The target is an HTH iclR-type domain-containing protein from a Myxococcales bacterium.

Target sequence: MKDNDEQRGLSALEALYELARADIPATLKALADWLDTPEPQLRDLLIRLDAQGLVDAHRTRLTMKGLVLALSKAGTRKQAKRAA

Starting binder sequence: MKLSKKEKKKILKARIKILKEIARDFFDKEEYDILKELLNEILKKGDLEKIELAFEFAKIMVKQFKYYKKEGKEKELKKDKKYAIEFFKDLANS

The two are predicted to dock like this:
Amino acid sequence: MKDNDEQRGLSALEALYELARADIPATLKALADWLDTPEPQLRDLLIRLDAQGLVDAHRTRLTMKGLVLALSKAGTRKQAKRAA
Amino acid sequence: MKLSKKEKKKILKARIKILKEIARDFFDKEEYDILKELLNEILKKGDLEKIELAFEFAKIMVKQFKYYKKEGKEKELKKDKKYAIEFFKDLANS
């Protein structure tokens, strides 16, 4: 179970990206429900991501650095050529 | 349903044109000149996936920049602009 916290972080970044892409305001409650994570634990996660410069925890939004990371995963994640 | 090569090229050019307009609107002159050249390089390679990625990035970027400008958060705006330029540099060189 290596990097379980890292996987939760990546999932949060991806969720924030999807919400931003859809122009849906992210809230702590909505994100916690989406990620099936208690709000206090999600808040702590967002604070850690904020410390890494990946998230604006106050706004529950990606920074540009976080957006770059989220887009890297979205752009390189899928192995199959399903987009064609 | 496949787009023809001509249709794909027209879409790519249109997206790059929009990206240049965004760059002109949100970056200073020197930054804009850099971004314009990077966007030209991305278009020259003709990679639809890269241009789509640039476009998705830019849509979110504009919302973030507008927020920071409205709130007077100059430090955050300057930092985010730097990351945005690095993103386009990496994309042009990939």

All structures and outcomes here are model predictions, and none has been checked by experiment.

## Trial 1: positions 56 and 83

What happens when the starting binder takes E56P in helix 3 and Y83H in helix 4?

Predicted binding is unchanged. Proline, like the glutamate before it, only grazes the target's Y17 and R21, while histidine keeps tyrosine's packing against target M64 and K65, as another flat ring might. Binder K59 also gains a salt bridge to target D23, to no evident benefit. The starting design remains the template, the best design so far and the one on which each trial builds.

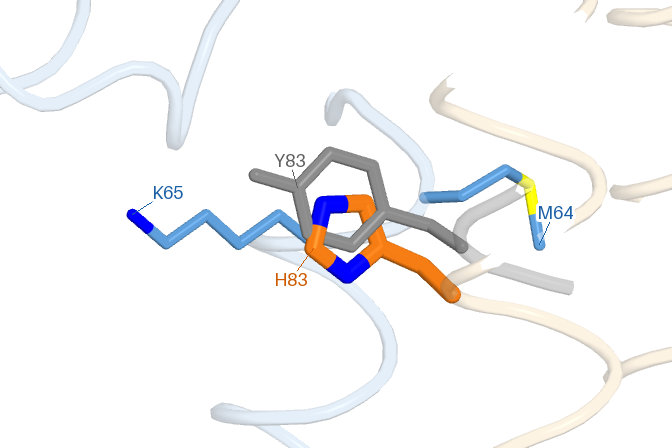
Y83H beside target M64 and K65, with the old side chain gray, the new one orange and target residues blue. Here and below, any dashes link polar atoms that lie close in one sampled model; the discussion ignores those that don't recur across predictions.

## Trial 2: positions 53 and 65

How does the binder respond to L53W and F65N, both in helix 3?

The modelled interaction gets weaker, and no reliable bound arrangement emerges. In the template, L53 rests against target L71 and F65 brushes target M64. Tryptophan may be too bulky, or asparagine too polar to replace a phenyl ring, but the two effects cannot be separated. Neither change is kept.

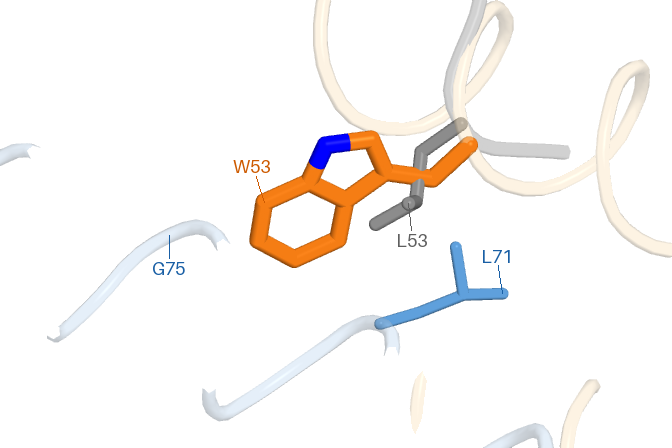
L53W with target L71 and G75.

## Trial 3: position 66

What does the charge reversal K66E in helix 3 do?

It makes no appreciable difference to predicted binding. Neither lysine nor glutamate holds a lasting contact with the target, which probably explains why the sign of the charge matters little here. The template keeps K66.

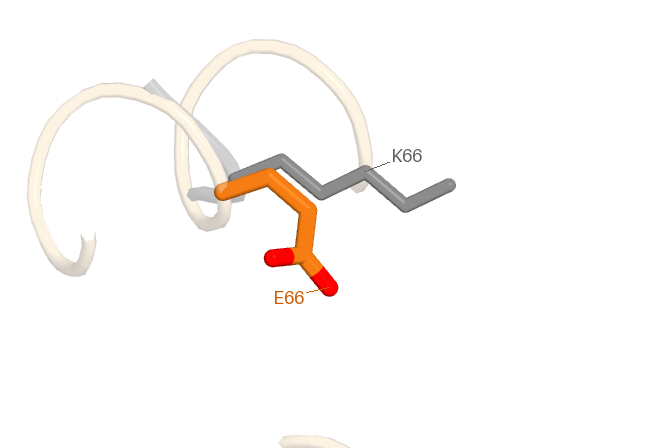
K66E, with no target residue near enough to be drawn.

## Trial 4: positions 80 and 83

How does helix 4 fare with D80W and Y83D?

Predicted binding is reduced, and the binder's placement becomes uncertain. Both original residues lie against target M64, with Y83 also reaching target K65. The pair puts a large ring where a short side chain fitted and a small acid where a ring covered nonpolar atoms. Either could spoil the packing, and both are dropped.

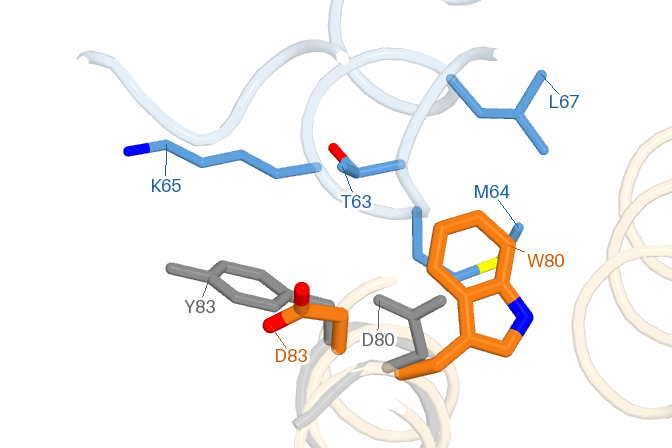
Y83D and D80W laid onto the earlier design's pose, with target T63, M64, K65 and L67.

## Trial 5: positions 60 and 67

What follows from I60P and Y67F in helix 3?

The modelled interaction weakens, leaving no dependable pose. Binder I60 normally sits against the target's Y17, A20 and L67, and binder Y67 against target R59. Proline lacks the backbone NH that a helix uses for hydrogen bonding, so it is the likelier culprit, though the loss of tyrosine's hydroxyl could contribute. The template stands.

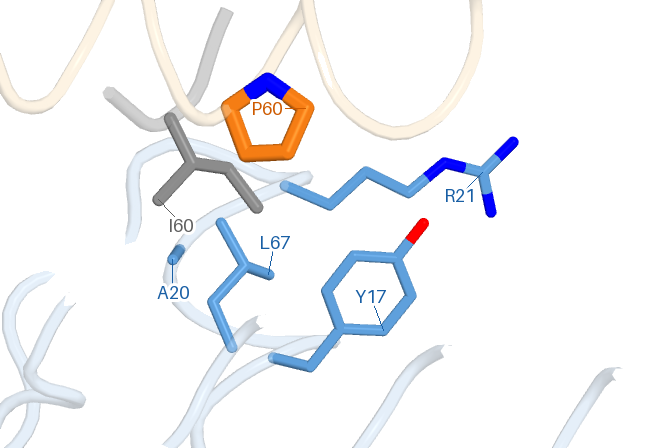
I60P with target Y17, A20, R21 and L67.

## Trial 6: positions 60 and 61

What is the effect of I60H with M61Q?

Predicted binding falls, and the model cannot settle on a complex. These helix 3 neighbours supply hydrophobic contacts, I60 to the target's Y17, A20 and L67, and M61 to target M64. Making both more polar plausibly raises the cost of shielding them from water. The pair is discarded.

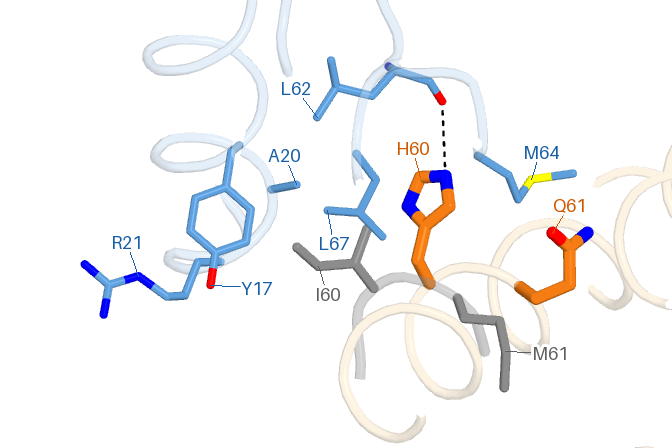
I60H and M61Q with target Y17, A20, R21, L62, M64 and L67.

## Trial 7: position 67

How does Y67N, in helix 3, compare with the template?

It reduces predicted binding, and the docking is no longer reliable. The tyrosine lies against target R59, and an aromatic ring is a good partner for arginine's long, flat-ended side chain. Asparagine offers far less surface and is less at home in a helix, either of which could explain the loss. Y67 stays.

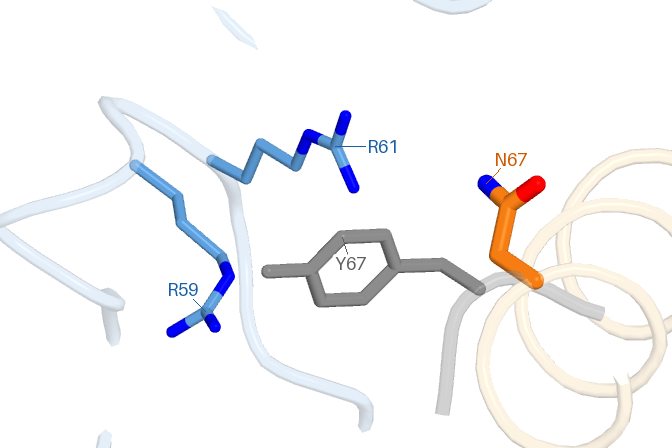
Y67N with target R59 and R61.

## Trial 8: positions 53 and 65

What do L53D and F65L do to the interaction?

Its modelled strength stays about level. Aspartate gives up leucine's contact with target L71, while L65 now packs against the target M64 that phenylalanine only skimmed. Elsewhere, binder E56 settles against target R21, and binder Q64 loses its hydrogen bond to target R59. Gains and losses may cancel, or the L53 contact may count for little. Neither change is adopted.

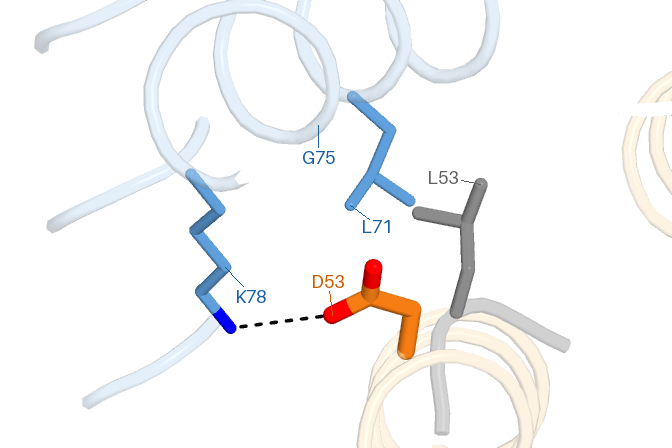
L53D with target L71, G75 and K78.

## Trial 9: positions 61 and 80

What comes of M61K in helix 3 together with D80T in helix 4?

The result is weaker predicted binding, with no well-defined pose. Both positions press on target M64 in the template. Lysine brings a charge to that nonpolar contact, and threonine's branched side chain is a mediocre fit for helices, so either might be responsible. The template is retained.

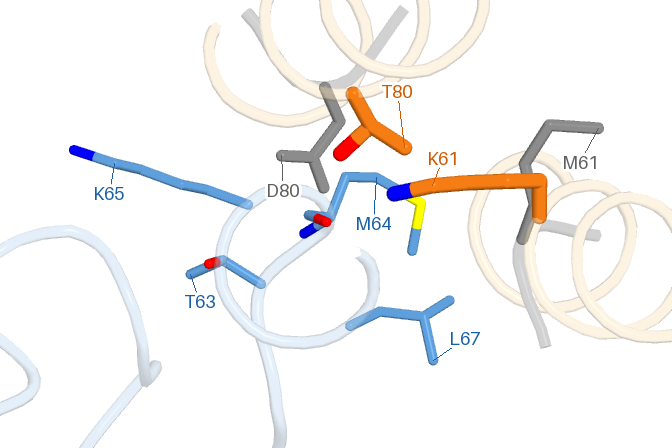
M61K and D80T laid onto the earlier design's pose, with target T63, M64, K65 and L67.

## Trial 10: position 53

How does the binder fare with L53P alone?

The modelled interaction gets weaker, and its geometry becomes uncertain. Leucine's contact with target L71 could be lost without net cost in trial 8, so distortion of helix 3 by proline is a more plausible cause than the missing leucine. L53 is kept.

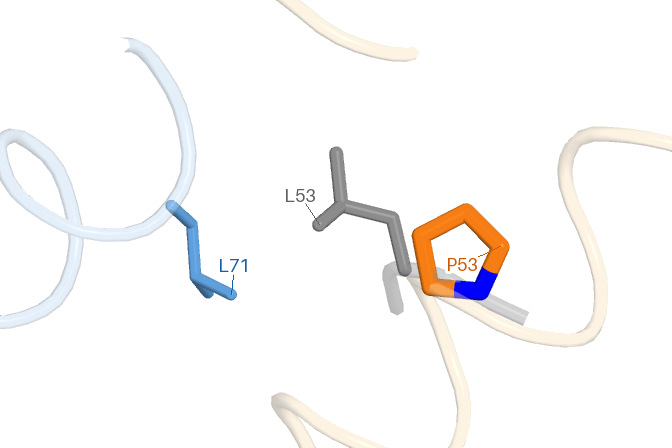
L53P with target L71.

## Trial 11: positions 64 and 80

What happens with Q64E in helix 3 and D80S in helix 4?

Predicted binding is improved. Binder Q64 made hydrogen bonds to target R59 and the backbone of target L62. Glutamate trades these for salt bridges to target R59 and R61 and still packs on target M64. Serine preserves aspartate's contact with that methionine while removing a charge beside it, and binder E56 now leans on target R21.

An acid facing two arginines is an appealing explanation, but the changes arrive together and neither can claim the gain alone. Both enter the new template.

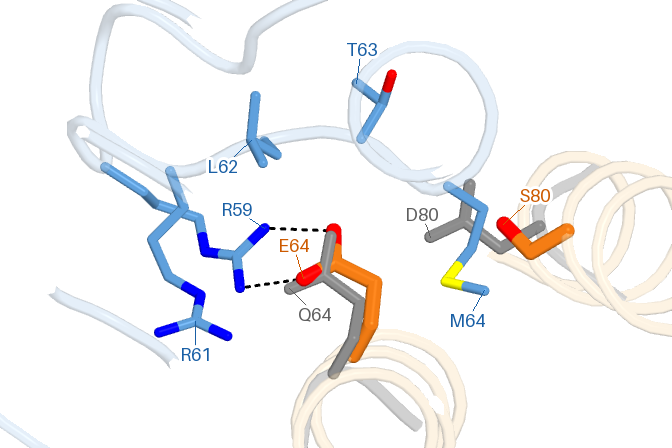
Q64E and D80S with target R59, R61, L62, T63 and M64.

## Trial 12: positions 56 and 61

How do E56R and M61F affect the new template?

Predicted binding drops sharply, and no trustworthy pose remains. Binder E56 lay against target R21, so arginine there would bring two positive charges together. Meanwhile, a rigid phenyl ring may not fit against target M64 as flexible M61 did. One or both could be at fault, and neither is carried forward.

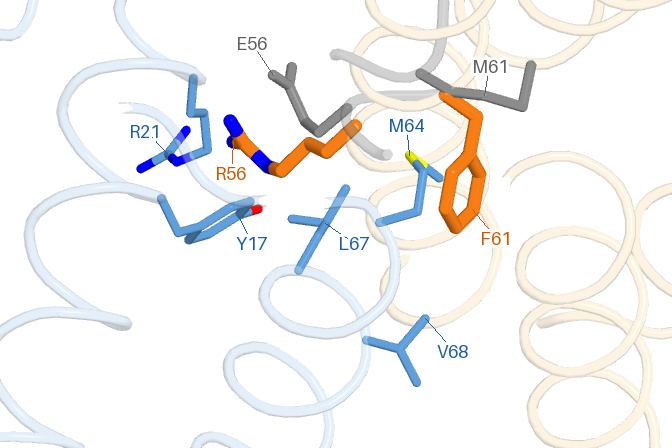
E56R and M61F laid onto the earlier design's pose, with target Y17, R21, M64, L67 and V68.

## Trial 13: position 53

What does L53F do on its own?

It weakens the modelled interaction. Phenylalanine still touches target L71, as leucine did, but binder E56 loses its contact with target R21. The larger ring may nudge this part of helix 3 out of place without gaining a new partner. The template keeps leucine.

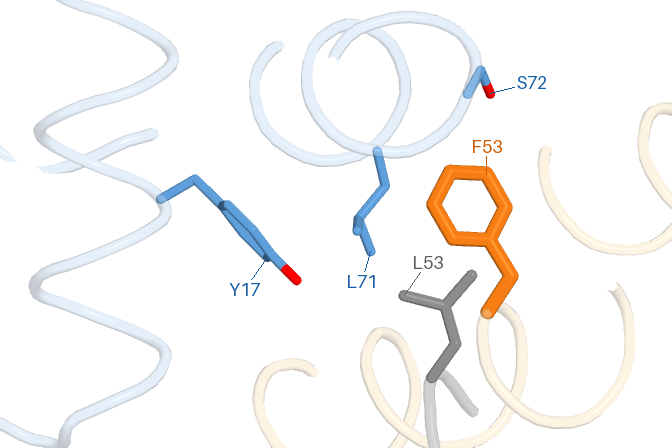
L53F with target Y17, L71 and S72.

## Trial 14: positions 56 and 83

What is the outcome of E56F in helix 3 with Y83W in helix 4?

The modelled interaction gets stronger. Where glutamate packed only on target R21, F56 lies against the target's Y17, A20, R21 and L67. W83 retains tyrosine's contacts with target M64 and K65 and extends to target V68. In exchange, binder I60 loses touch with target Y17 and A20, and binder E64 loses its salt bridge to target R61.

Broader cover of nonpolar surface probably outweighs those losses, though each ring's share is unknown. This design becomes the template.

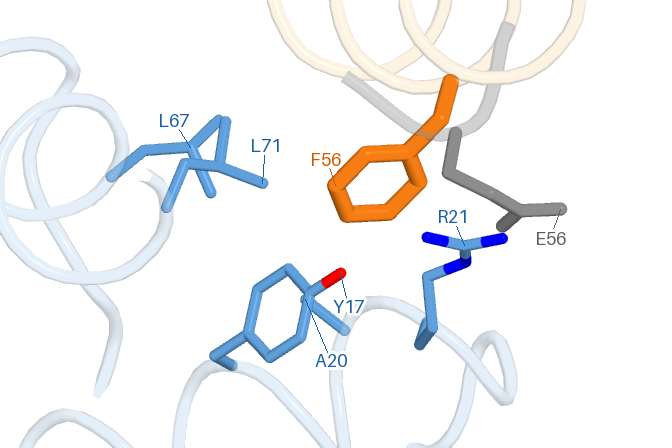
E56F with target Y17, A20, R21, L67 and L71.

## Trial 15: position 63

What follows from the charge reversal K63E in helix 3?

Predicted binding is greatly reduced. Lysine's salt bridge to target D23 gives way to one between glutamate and target R61, and the binder shifts. Binder E52 now pairs with target R21, and binder I60 meets target T63 and M64. However, binder F56, F57 and E64 part from target L67, L71 and R59, respectively. The new charge pairs apparently come at the expense of a better overall fit, so K63 stays.

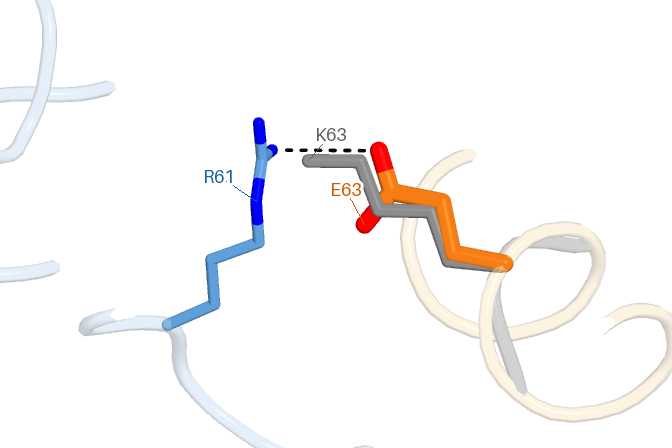
K63E with target R61, the old binder laid onto the new pose.

## Trial 16: position 60

How does I60Y, in helix 3, alter the interaction?

The modelled interaction becomes much stronger. In the template, isoleucine packs only on target L67. Tyrosine reaches the target's A20, R61, L62, M64 and L67 and hydrogen bonds to the L62 backbone. Its ring seems to fill space that isoleucine left open, with the hydroxyl finding a polar partner. Histidine, tried alongside M61Q in trial 6, is shorter and may be unable to do both jobs.

Binder K63 and E64 also now pack against target R61, although this brings the lysine close to a like charge. I60Y joins the template.

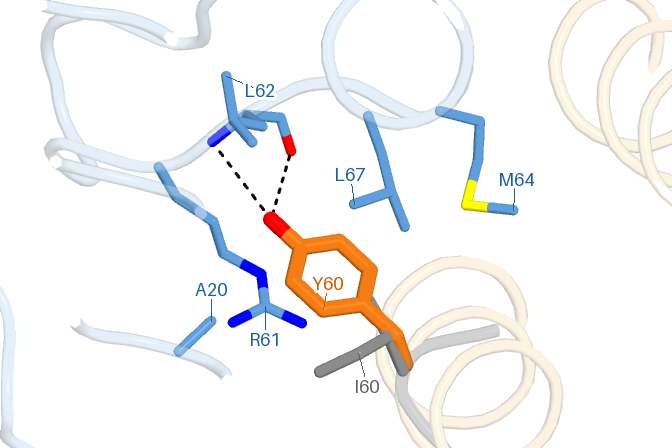
I60Y with target A20, R61, L62, M64 and L67.

## Trial 17: positions 61 and 87

What happens with M61L in helix 3 and F87Y in helix 4?

Predicted binding is reduced. Leucine packs on target M64, as methionine did, and tyrosine keeps phenylalanine's contact with target L71 while adding target V68. The contacts alone do not explain the decline, though a hydroxyl beside nonpolar residues or leucine's different shape could. Neither change is kept.

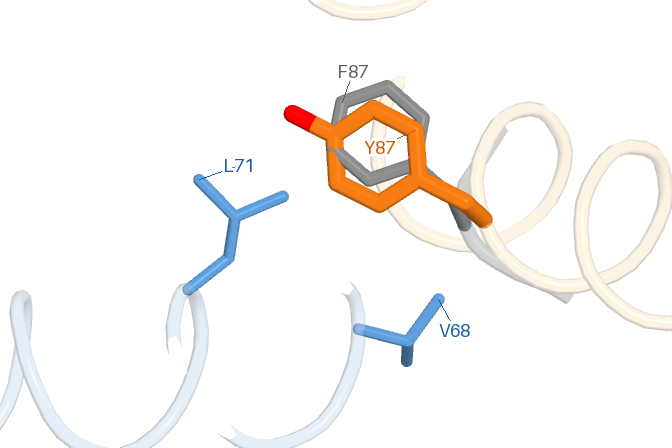
F87Y with target V68 and L71.

## Trial 18: position 61

What does M61L do without F87Y?

Here too the modelled interaction is weaker, so M61L is enough to cause a loss, and trial 17 cannot show that F87Y is harmful. Both side chains touch target M64. Unbranched, flexible methionine may simply mould itself to that surface better than leucine does. M61 stays.

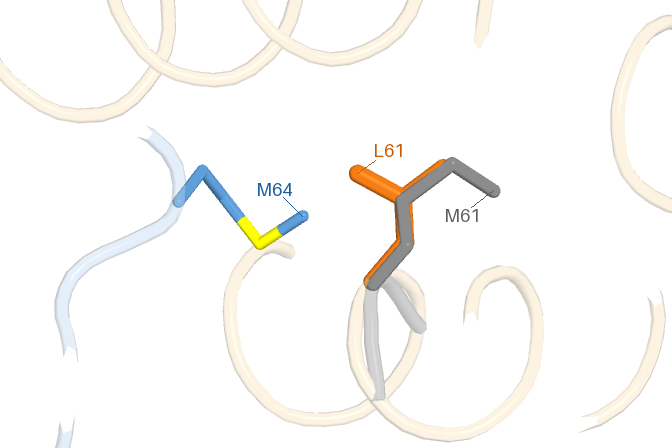
M61L with target M64.

## What this target wants from a binder

The best design is the template from trial 16, carrying E56F, I60Y, Q64E, D80S and Y83W. Its predicted binding is far stronger than that of the start, and its interface is modelled with confidence.

Final binder sequence: MKLSKKEKKKILKARIKILKEIARDFFDKEEYDILKELLNEILKKGDLEKIELAFFFAKYMVKEFKYYKKEGKEKELKKSKKWAIEFFKDLANS

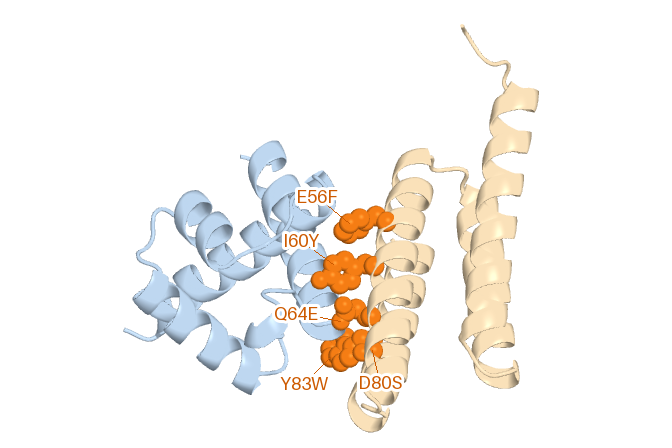
The whole final complex, with the target pale blue, the binder pale orange and side chains that differ from the start as orange spheres.

The predictions favor an aromatic face on binder helix 3. F56 covers the target's Y17, A20 and R21, while F57, never varied, spans target M64, L67, V68 and L71. The clearest single gain is tyrosine at 60, which combines broad packing with a hydrogen bond to the target's L62 backbone. Around target M64, the favored binder residues are flexible M61, small S80 and large W83, with F87 extending the packing to target L71. The support for F56, W83, S80 and E64 comes from paired changes.

At the target's R59 and R61, the predictions favor an acid at binder position 64, with the ring of Y67 against R59. Binder E49 adds a salt bridge to target K78. Charge matching has limits, however, since lysine at 63 does far better than glutamate where the two are compared.

The modelled results argue against proline or a large ring at binder position 53, asparagine at 67, an acid at 63, and replacing M61, even with leucine.